# Mutating a minibinder against TsaE

The target is TsaE from Alphaproteobacteria, a protein involved in making the tRNA modification threonylcarbamoyladenosine. Its binding site spans a helical stretch and a nearby loop, with exposed phenylalanines among charged residues. The binder is a 64-residue minibinder that approaches with two helices.

Target sequence (possibly one domain of the protein): MQKKNKENGIEFFVESEKDTELIARRLAKIVQKKDIVALSGDLGVGKTVFARAFINALPGALEEVLSPSFPILQIYERAKVEVYHFDFFRLEKPEDAFELGIEEAFGCAISLIEWPERLDFFLPKKSLEIEISFLGGVTERVIKMSGSKVWSKRIRNI

Starting binder sequence: MLERFEVPFDIDPELLRRVLRILGYVAQVVGPRSVELLPDDDGDPREAARRFVEKYERRERARR

The two are predicted to dock like this:
């Protein structure tokens, strides 16, 4: 696994799911209530692997974590915080997210959002944006993390 | 000071208020076509409201 620092973020060149899990666990150690983590990438790229490792790295009982493509939302209670795990692949209009508890998530919990593009401009600028991309090999990926200057400082040592 | 934003008649001002709230702004409905916006040092709630209205209206025109 190779890391490259950028002006407003970090790129990781990973070779396996194990590397993806490690990055997710490291991020989980620094997140705080009200943080919004926007996770983009094509189907099969590793978003669920990332999500599972992220959620289970927060103190709490081990959970089975799947992308909630059909229910759109799954809530995980961790020892000190809830994680709202959204998958907006099937979201028809951004305002439909209000029926799914997005106000509660952004105000009181950690939000982990797959397919954040479906929120359009409803995605706050304070969000951490993570993009997972294929790198040509079977297991190789690039994980890009970017955000505000505040996020850039917070993630510098992951 | 607070700024008033006039909402087109086909948009629920409560929907606009909720959008502004999740973006991190303070806003309240003050009339049937009006939302008040609290200035924000780090952002532009008037521009956010304008963009919402513009995108909403564009989507609604495409559906007609």

At the start, L15, R18, V19 and I22 on binder helix 1 gather around target F98, while V19, I22 and L23 touch target F122. On helix 2, F52 and K55 lie against target F121. Binder R18, K55 and R59 form salt bridges with target E103, D120 and E95, respectively.

All structures and outcomes here come from comparing computed models, and none is measured. Mutations always refer to the binder, and each mutant is built on and compared with the current lead, the best design so far.

## L23Q

The modeled complex suggests that L23Q tightens binding relative to the starting design. Leucine rests on target F122, whereas glutamine lies against target P124 and hydrogen bonds to the backbone of K125. An amide can satisfy exposed backbone as leucine cannot, which may explain the gain. Binder R17 also picks up a salt bridge to target E103, though K55 loses its bridge to target D120. This mutant becomes the current lead.

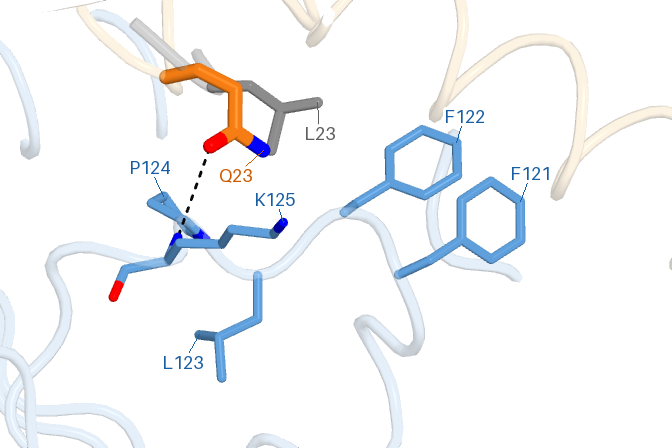
L23Q beside target F121 through K125, with the old side chain gray, the new one orange and target residues blue. The close-ups each come from a single predicted structure, whose polar contacts are dashed; the discussion ignores those that don't recur across predictions.

## R18E+Q23L+K55A

R18E+Q23L+K55A probably impairs binding severely. The binder cannot be placed reliably, so only the old contacts offer clues. R18E puts a negative charge where arginine pairs with target E103, Q23L removes the amide that bonds to the target backbone, and K55A shortens a side chain lying on target F121. Any of these could contribute.

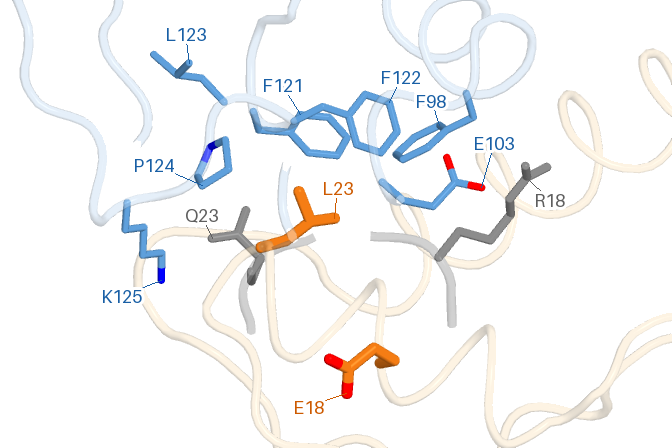
Q23L and R18E, with target F98, E103 and F121 through K125.

## Q23L+K55A+E57R

It would seem that Q23L+K55A+E57R leaves predicted affinity much lower. Leucine returns to target F122 and gives up the backbone hydrogen bond. A55 still touches target F121, but binder Y56 no longer does, and position 57 has no steady contact either way. A large loss is thus possible even with binder R18 intact, so Q23 and K55 both deserve attention.

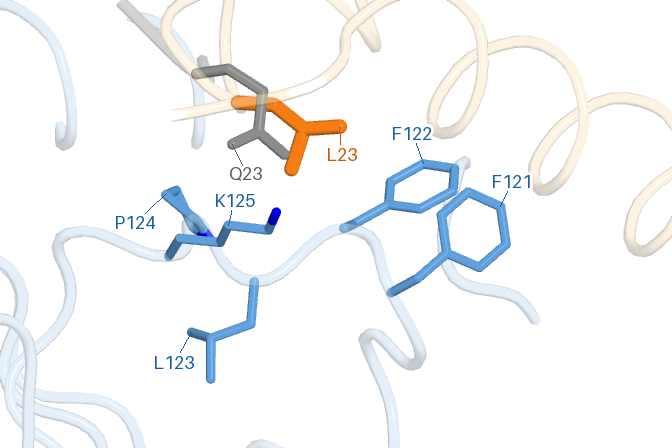
Q23L next to the target loop from F121 to K125.

## L15I+R17A+F52M

The model suggests that L15I+R17A+F52M does not appreciably change binding. I15 keeps leucine's contacts with target E95 and F98 and adds F122, while M52 holds target F121 but loses F122. A17 drops the salt bridge to target E103, and binder Q23 gains hydrogen bonds to the target backbone. Gains and losses may cancel, and the current lead stays.

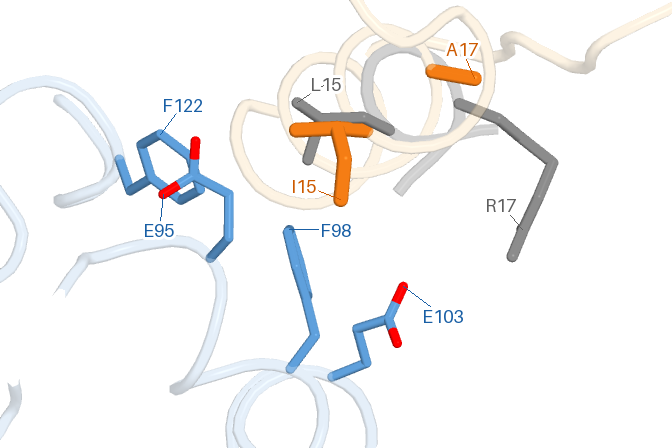
L15I and R17A, with target E95, F98, E103 and F122.

## L15E+R17L+Q23W

L15E+R17L+Q23W is predicted to impair binding badly, and no dependable bound arrangement emerges. Glutamate would bring a charge beside hydrophobic F98 and acidic E95 on the target. Leucine cannot keep the salt bridge to target E103, and tryptophan may be too bulky for glutamine's place along the loop. The three effects cannot be separated.

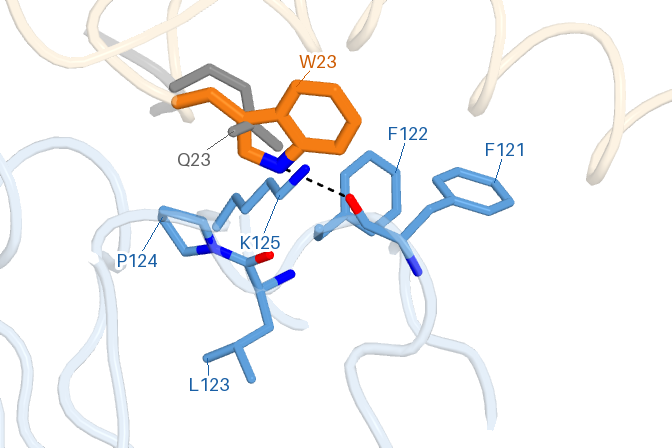
Q23W alongside target F121 through K125.

## M1G+R51E+R59M

M1G+R51E+R59M appears to leave modeled affinity higher. R51E turns a likely repulsion from target K125 into a salt bridge. R59M trades a salt bridge with target E95 for nonpolar contact with P94 and F121, and binder Y56 now hydrogen bonds to that glutamate. Position 1 has no steady contact, so the helix 2 mutations are the likelier contributors, though neither is isolated. All three carry forward.

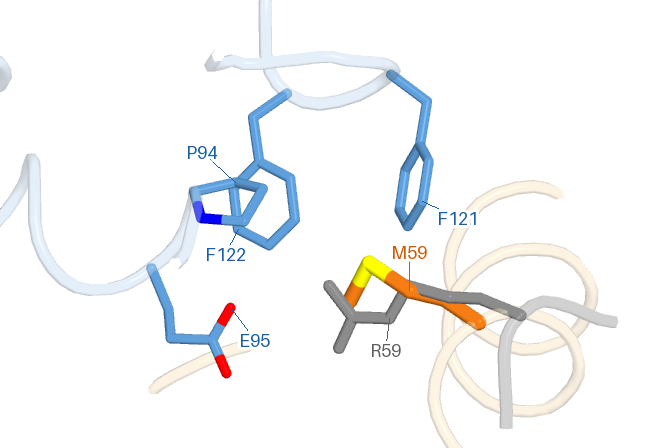
R59M among target P94, E95, F121 and F122.

## V19I

The modeled complex suggests that V19I binds about as well as the current lead. Both side chains sit against target F98 and F122, so the extra carbon seems to fit without reaching anything new. Valine stays.

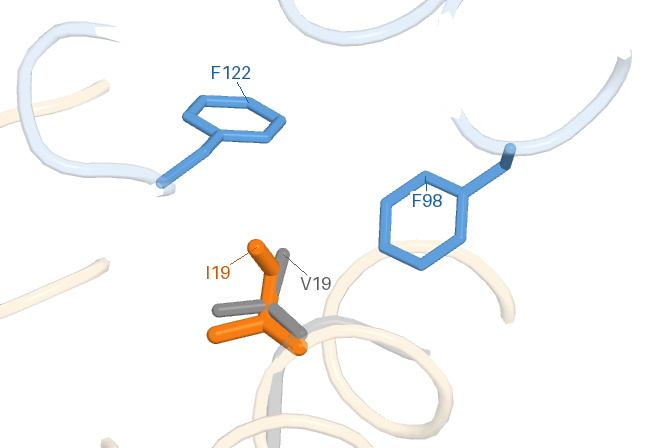
V19I with target F98 and F122.

## F9D+R21H+R58A

F9D+R21H+R58A probably improves binding, going by the prediction. R21 forms a salt bridge with target E103, whereas H21 hydrogen bonds to it and rests against it. Binder R17 and R18 also pair with that glutamate, so histidine might relieve a crowd of positive charges. Positions 9 and 58 make no lasting target contact, but indirect contributions remain possible. This mutant becomes the current lead.

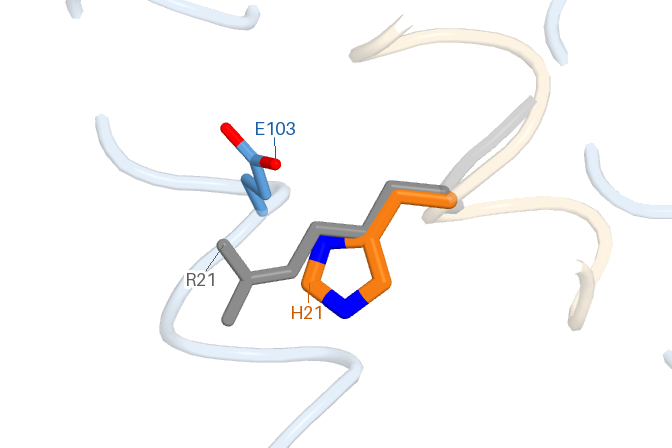
R21H beside target E103.

## I22L

It would seem that I22L leaves computed affinity lower. Isoleucine touches target F98, E103, F106 and P124, while leucine keeps F98 and F106 and exchanges the others for I102. Binder R17 and R18 also lose their salt bridges to target E103 and E99, respectively. Moving the side chain's branch point may be enough to change how helix 1 sits.

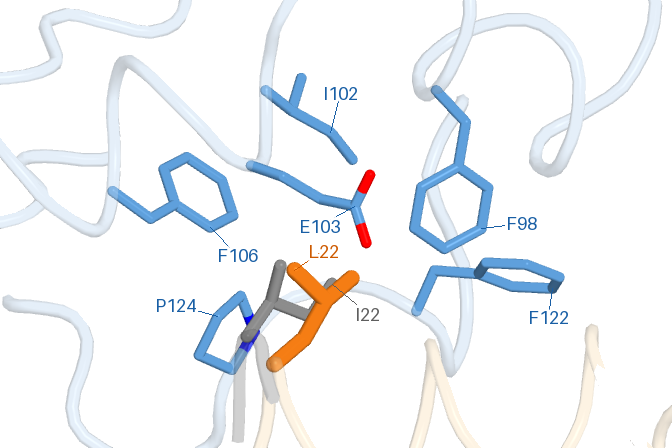
I22L amid target F98, I102, E103, F106, F122 and P124.

## H21N

In the model, H21N does not noticeably change binding. Asparagine loses histidine's hydrogen bond and packing with target E103, so those contacts look dispensable. The earlier gain may therefore owe more to removing arginine, or to the accompanying mutations, than to histidine itself. The current lead keeps H21.

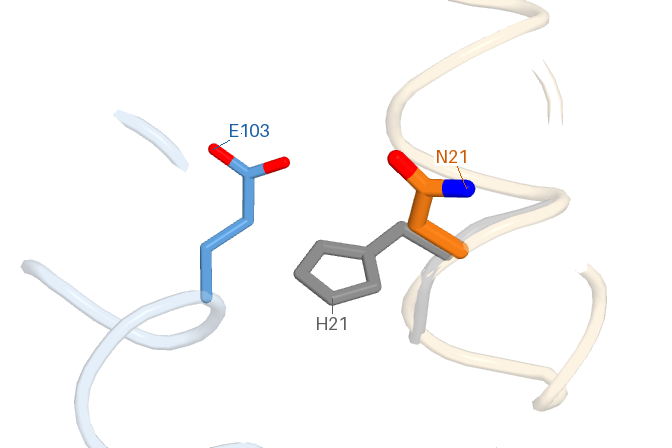
H21N with target E103.

## I11V+V19I+I22L

I11V+V19I+I22L is expected to impair binding. Position 11 has no steady contact, and I19 keeps valine's partners. L22 again loses target P124, and the same salt bridges from binder R17 and R18 disappear. Since V19I alone is neutral and I22L alone is harmful, leucine is the likely cause.

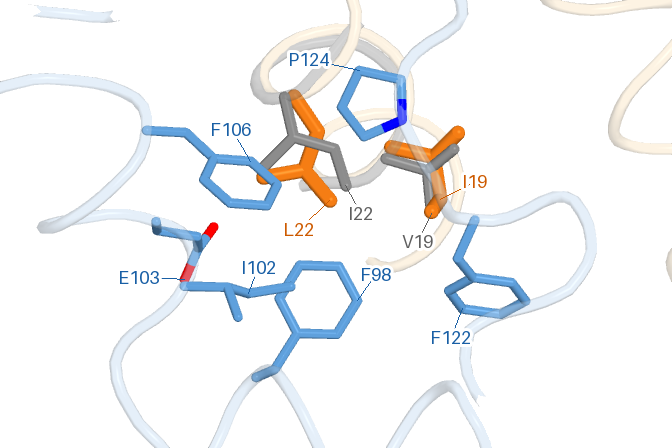
I22L and V19I, with target residues including F98, F106, F122 and P124.

## V19I+I22L+F52I

V19I+I22L+F52I seems to leave predicted affinity about where it was. I19 loses target F98, L22 trades target P124 for F122, and I52 only grazes target F121, where phenylalanine covers both F121 and F122. Binder Q23 gains hydrogen bonds to the backbone of target F121 and L123. These might compensate, but the contacts do not really explain why L22 is tolerated here. Nothing carries forward.

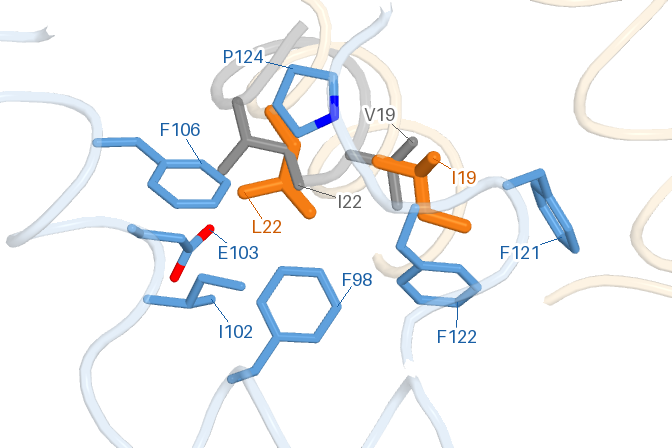
I22L and V19I, with target residues including F98, F106, F121 and F122.

## L15S+R17K+R18F

The modeling suggests that L15S+R17K+R18F loosens binding greatly, with no trustworthy placement of the binder. Serine removes much of the nonpolar surface that L15 offers target F98, and phenylalanine cannot replace R18's salt bridges to target E99 and E103. R17K preserves charge and looks the mildest, though it is not tested alone.

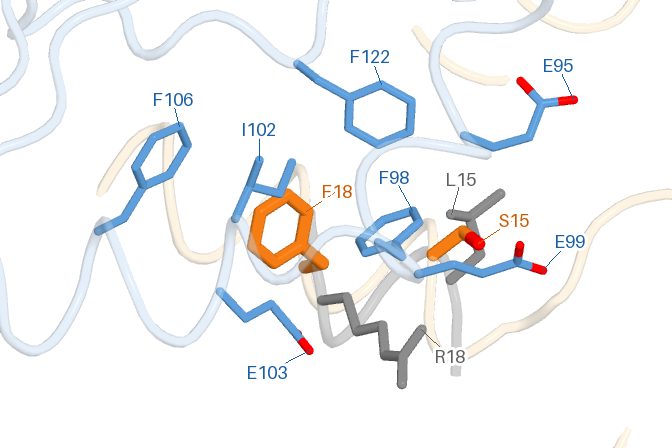
R18F and L15S, with target residues including E95, F98, E99 and E103.

## F52K+Y56E+M59Q

F52K+Y56E+M59Q is predicted to impair binding heavily. The original residues together cover target P94, F121 and F122. Afterward, K52 merely brushes target K125 and E56 hardly reaches target F121, although Q59 still lies against that ring. Polar replacements apparently dismantle the hydrophobic face of helix 2, and helix 1 loses salt bridges as well.

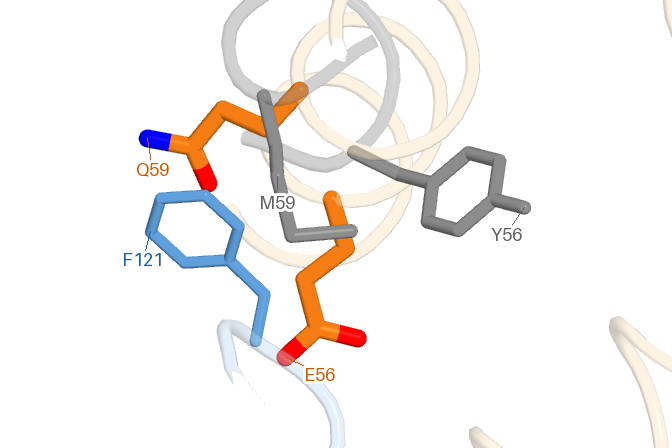
M59Q and Y56E near target F121, with the old binder laid onto the new pose.

## K55V

It would seem that K55V alone leaves modeled affinity far lower. Valine still touches target F121, so the local contact does not explain the drop. Elsewhere, helix 1 gains contacts with target F121 and F122, while binder R17 and H21 lose their hold on target E103. Lysine's long, flexible chain may support a seating that valine, short and less suited to helices, disturbs.

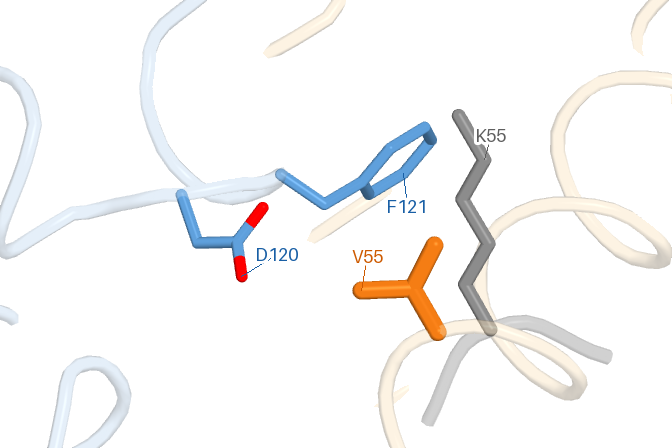
K55V beside target D120 and F121.

## R18A+E51R+M59R

The modeled complex suggests that R18A+E51R+M59R loosens binding sharply. A18 still touches target F98 but forfeits the salt bridges to E99 and E103. The other mutations undo earlier changes: R51 again faces the positive target K125, and R59 regains target E95 while binder Y56 loses its hydrogen bond there. Poorer charge matching is a plausible reason.

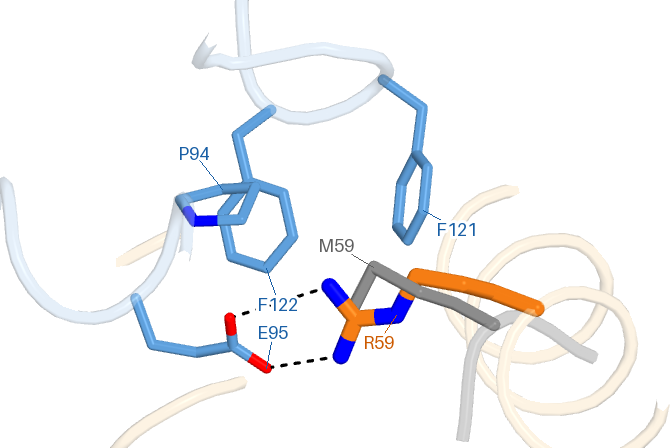
M59R with target P94, E95, F121 and F122.

## I11V+I22L+D42W

I11V+I22L+D42W probably impairs binding, according to the model. Neither loop position, 11 or 42, steadily contacts the target before or after. L22 gains target I102 and loses P124, with the same salt bridge losses as I22L alone, which could account for the result.

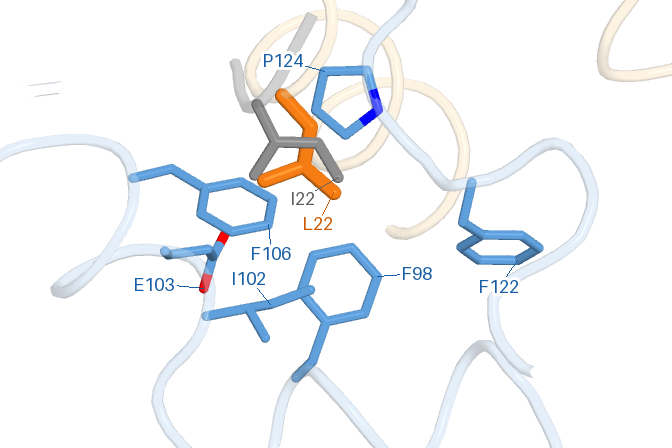
I22L with target residues including F98, I102, F106 and P124.

## F52Y+K55W+R63K

F52Y+K55W+R63K appears to leave predicted affinity much lower. Y52 retains target F121 and F122, and W55 adds contact with target D120 and F122, including a hydrogen bond to D120. However, K63 loses arginine's salt bridge to target E95, and binder R17, R18 and Y56 lose polar contacts too. Extra bulk may unsettle the wider interface, outweighing the local gains.

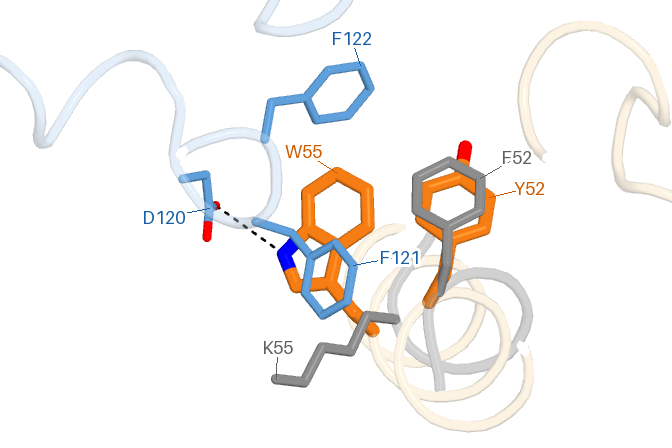
K55W and F52Y beside target D120, F121 and F122.

## R18K+I22R+Y56M

The modeling suggests that R18K+I22R+Y56M loosens binding drastically, and it yields no convincing complex. I22R would push a charge between target F98 and F106, and Y56M removes the hydroxyl available to target E95. Lysine may also span target E99 and E103 less well than arginine does. No single mutation can be blamed.

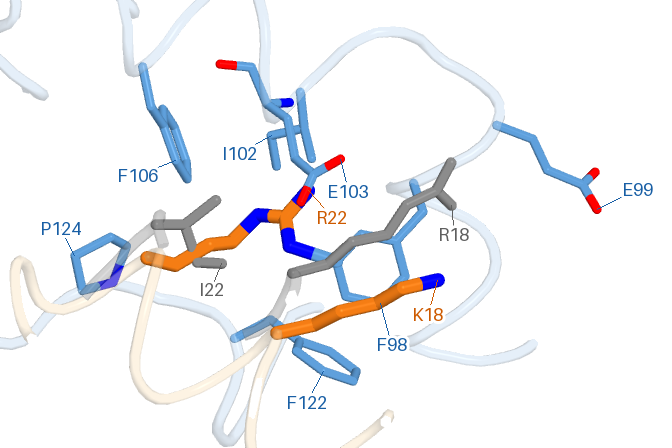
I22R and R18K, with target residues including F98, E99, E103 and F106.

## The final design and what TsaE wants

The best design is M1G+F9D+R21H+L23Q+R51E+R58A+R59M, which is predicted to bind far better than the start.

Final binder sequence: GLERFEVPDDIDPELLRRVLHIQGYVAQVVGPRSVELLPDDDGDPREAAREFVEKYEAMERARR

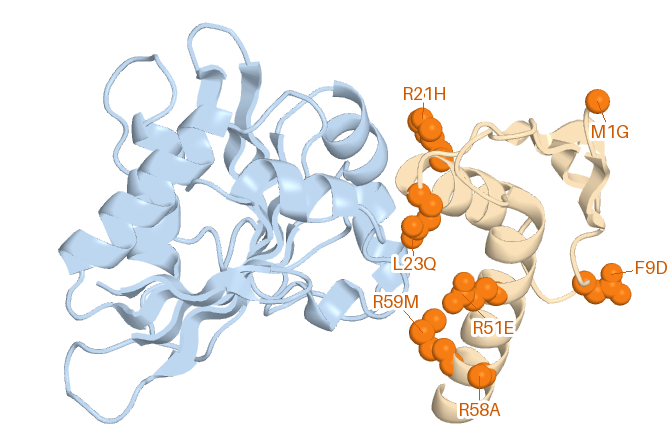
The final complex, with the target pale blue, the binder pale orange and side chains that differ from the start as orange spheres.

The predictions favor a hydrophobic center covering target F98, F106, F121 and F122. Binder helix 1 supplies L15, V19 and I22, with isoleucine generally preferred over leucine at 22. Helix 2 supplies F52, Y56 and M59, with the tyrosine also hydrogen bonding to target E95. Similar nonpolar residues are tolerated at 19 and, in combination with other mutations, at 15 and 52.

Around that center, the predictions favor polar residues matched to their neighbors: arginine at 18 for target E99 and E103, glutamine at 23 for the target loop's backbone, and glutamate at 51 for target K125. Lysine is the best residue tried at 55, whereas the contacts from 17 and 21 look more expendable.

The models argue against charged or polar residues in the hydrophobic center, removing the arginine at 18, and shortening or enlarging K55, although much of that evidence comes from combined mutations. Even conservative swaps deserve a check across the whole interface, since they can keep their own packing while salt bridges elsewhere are lost.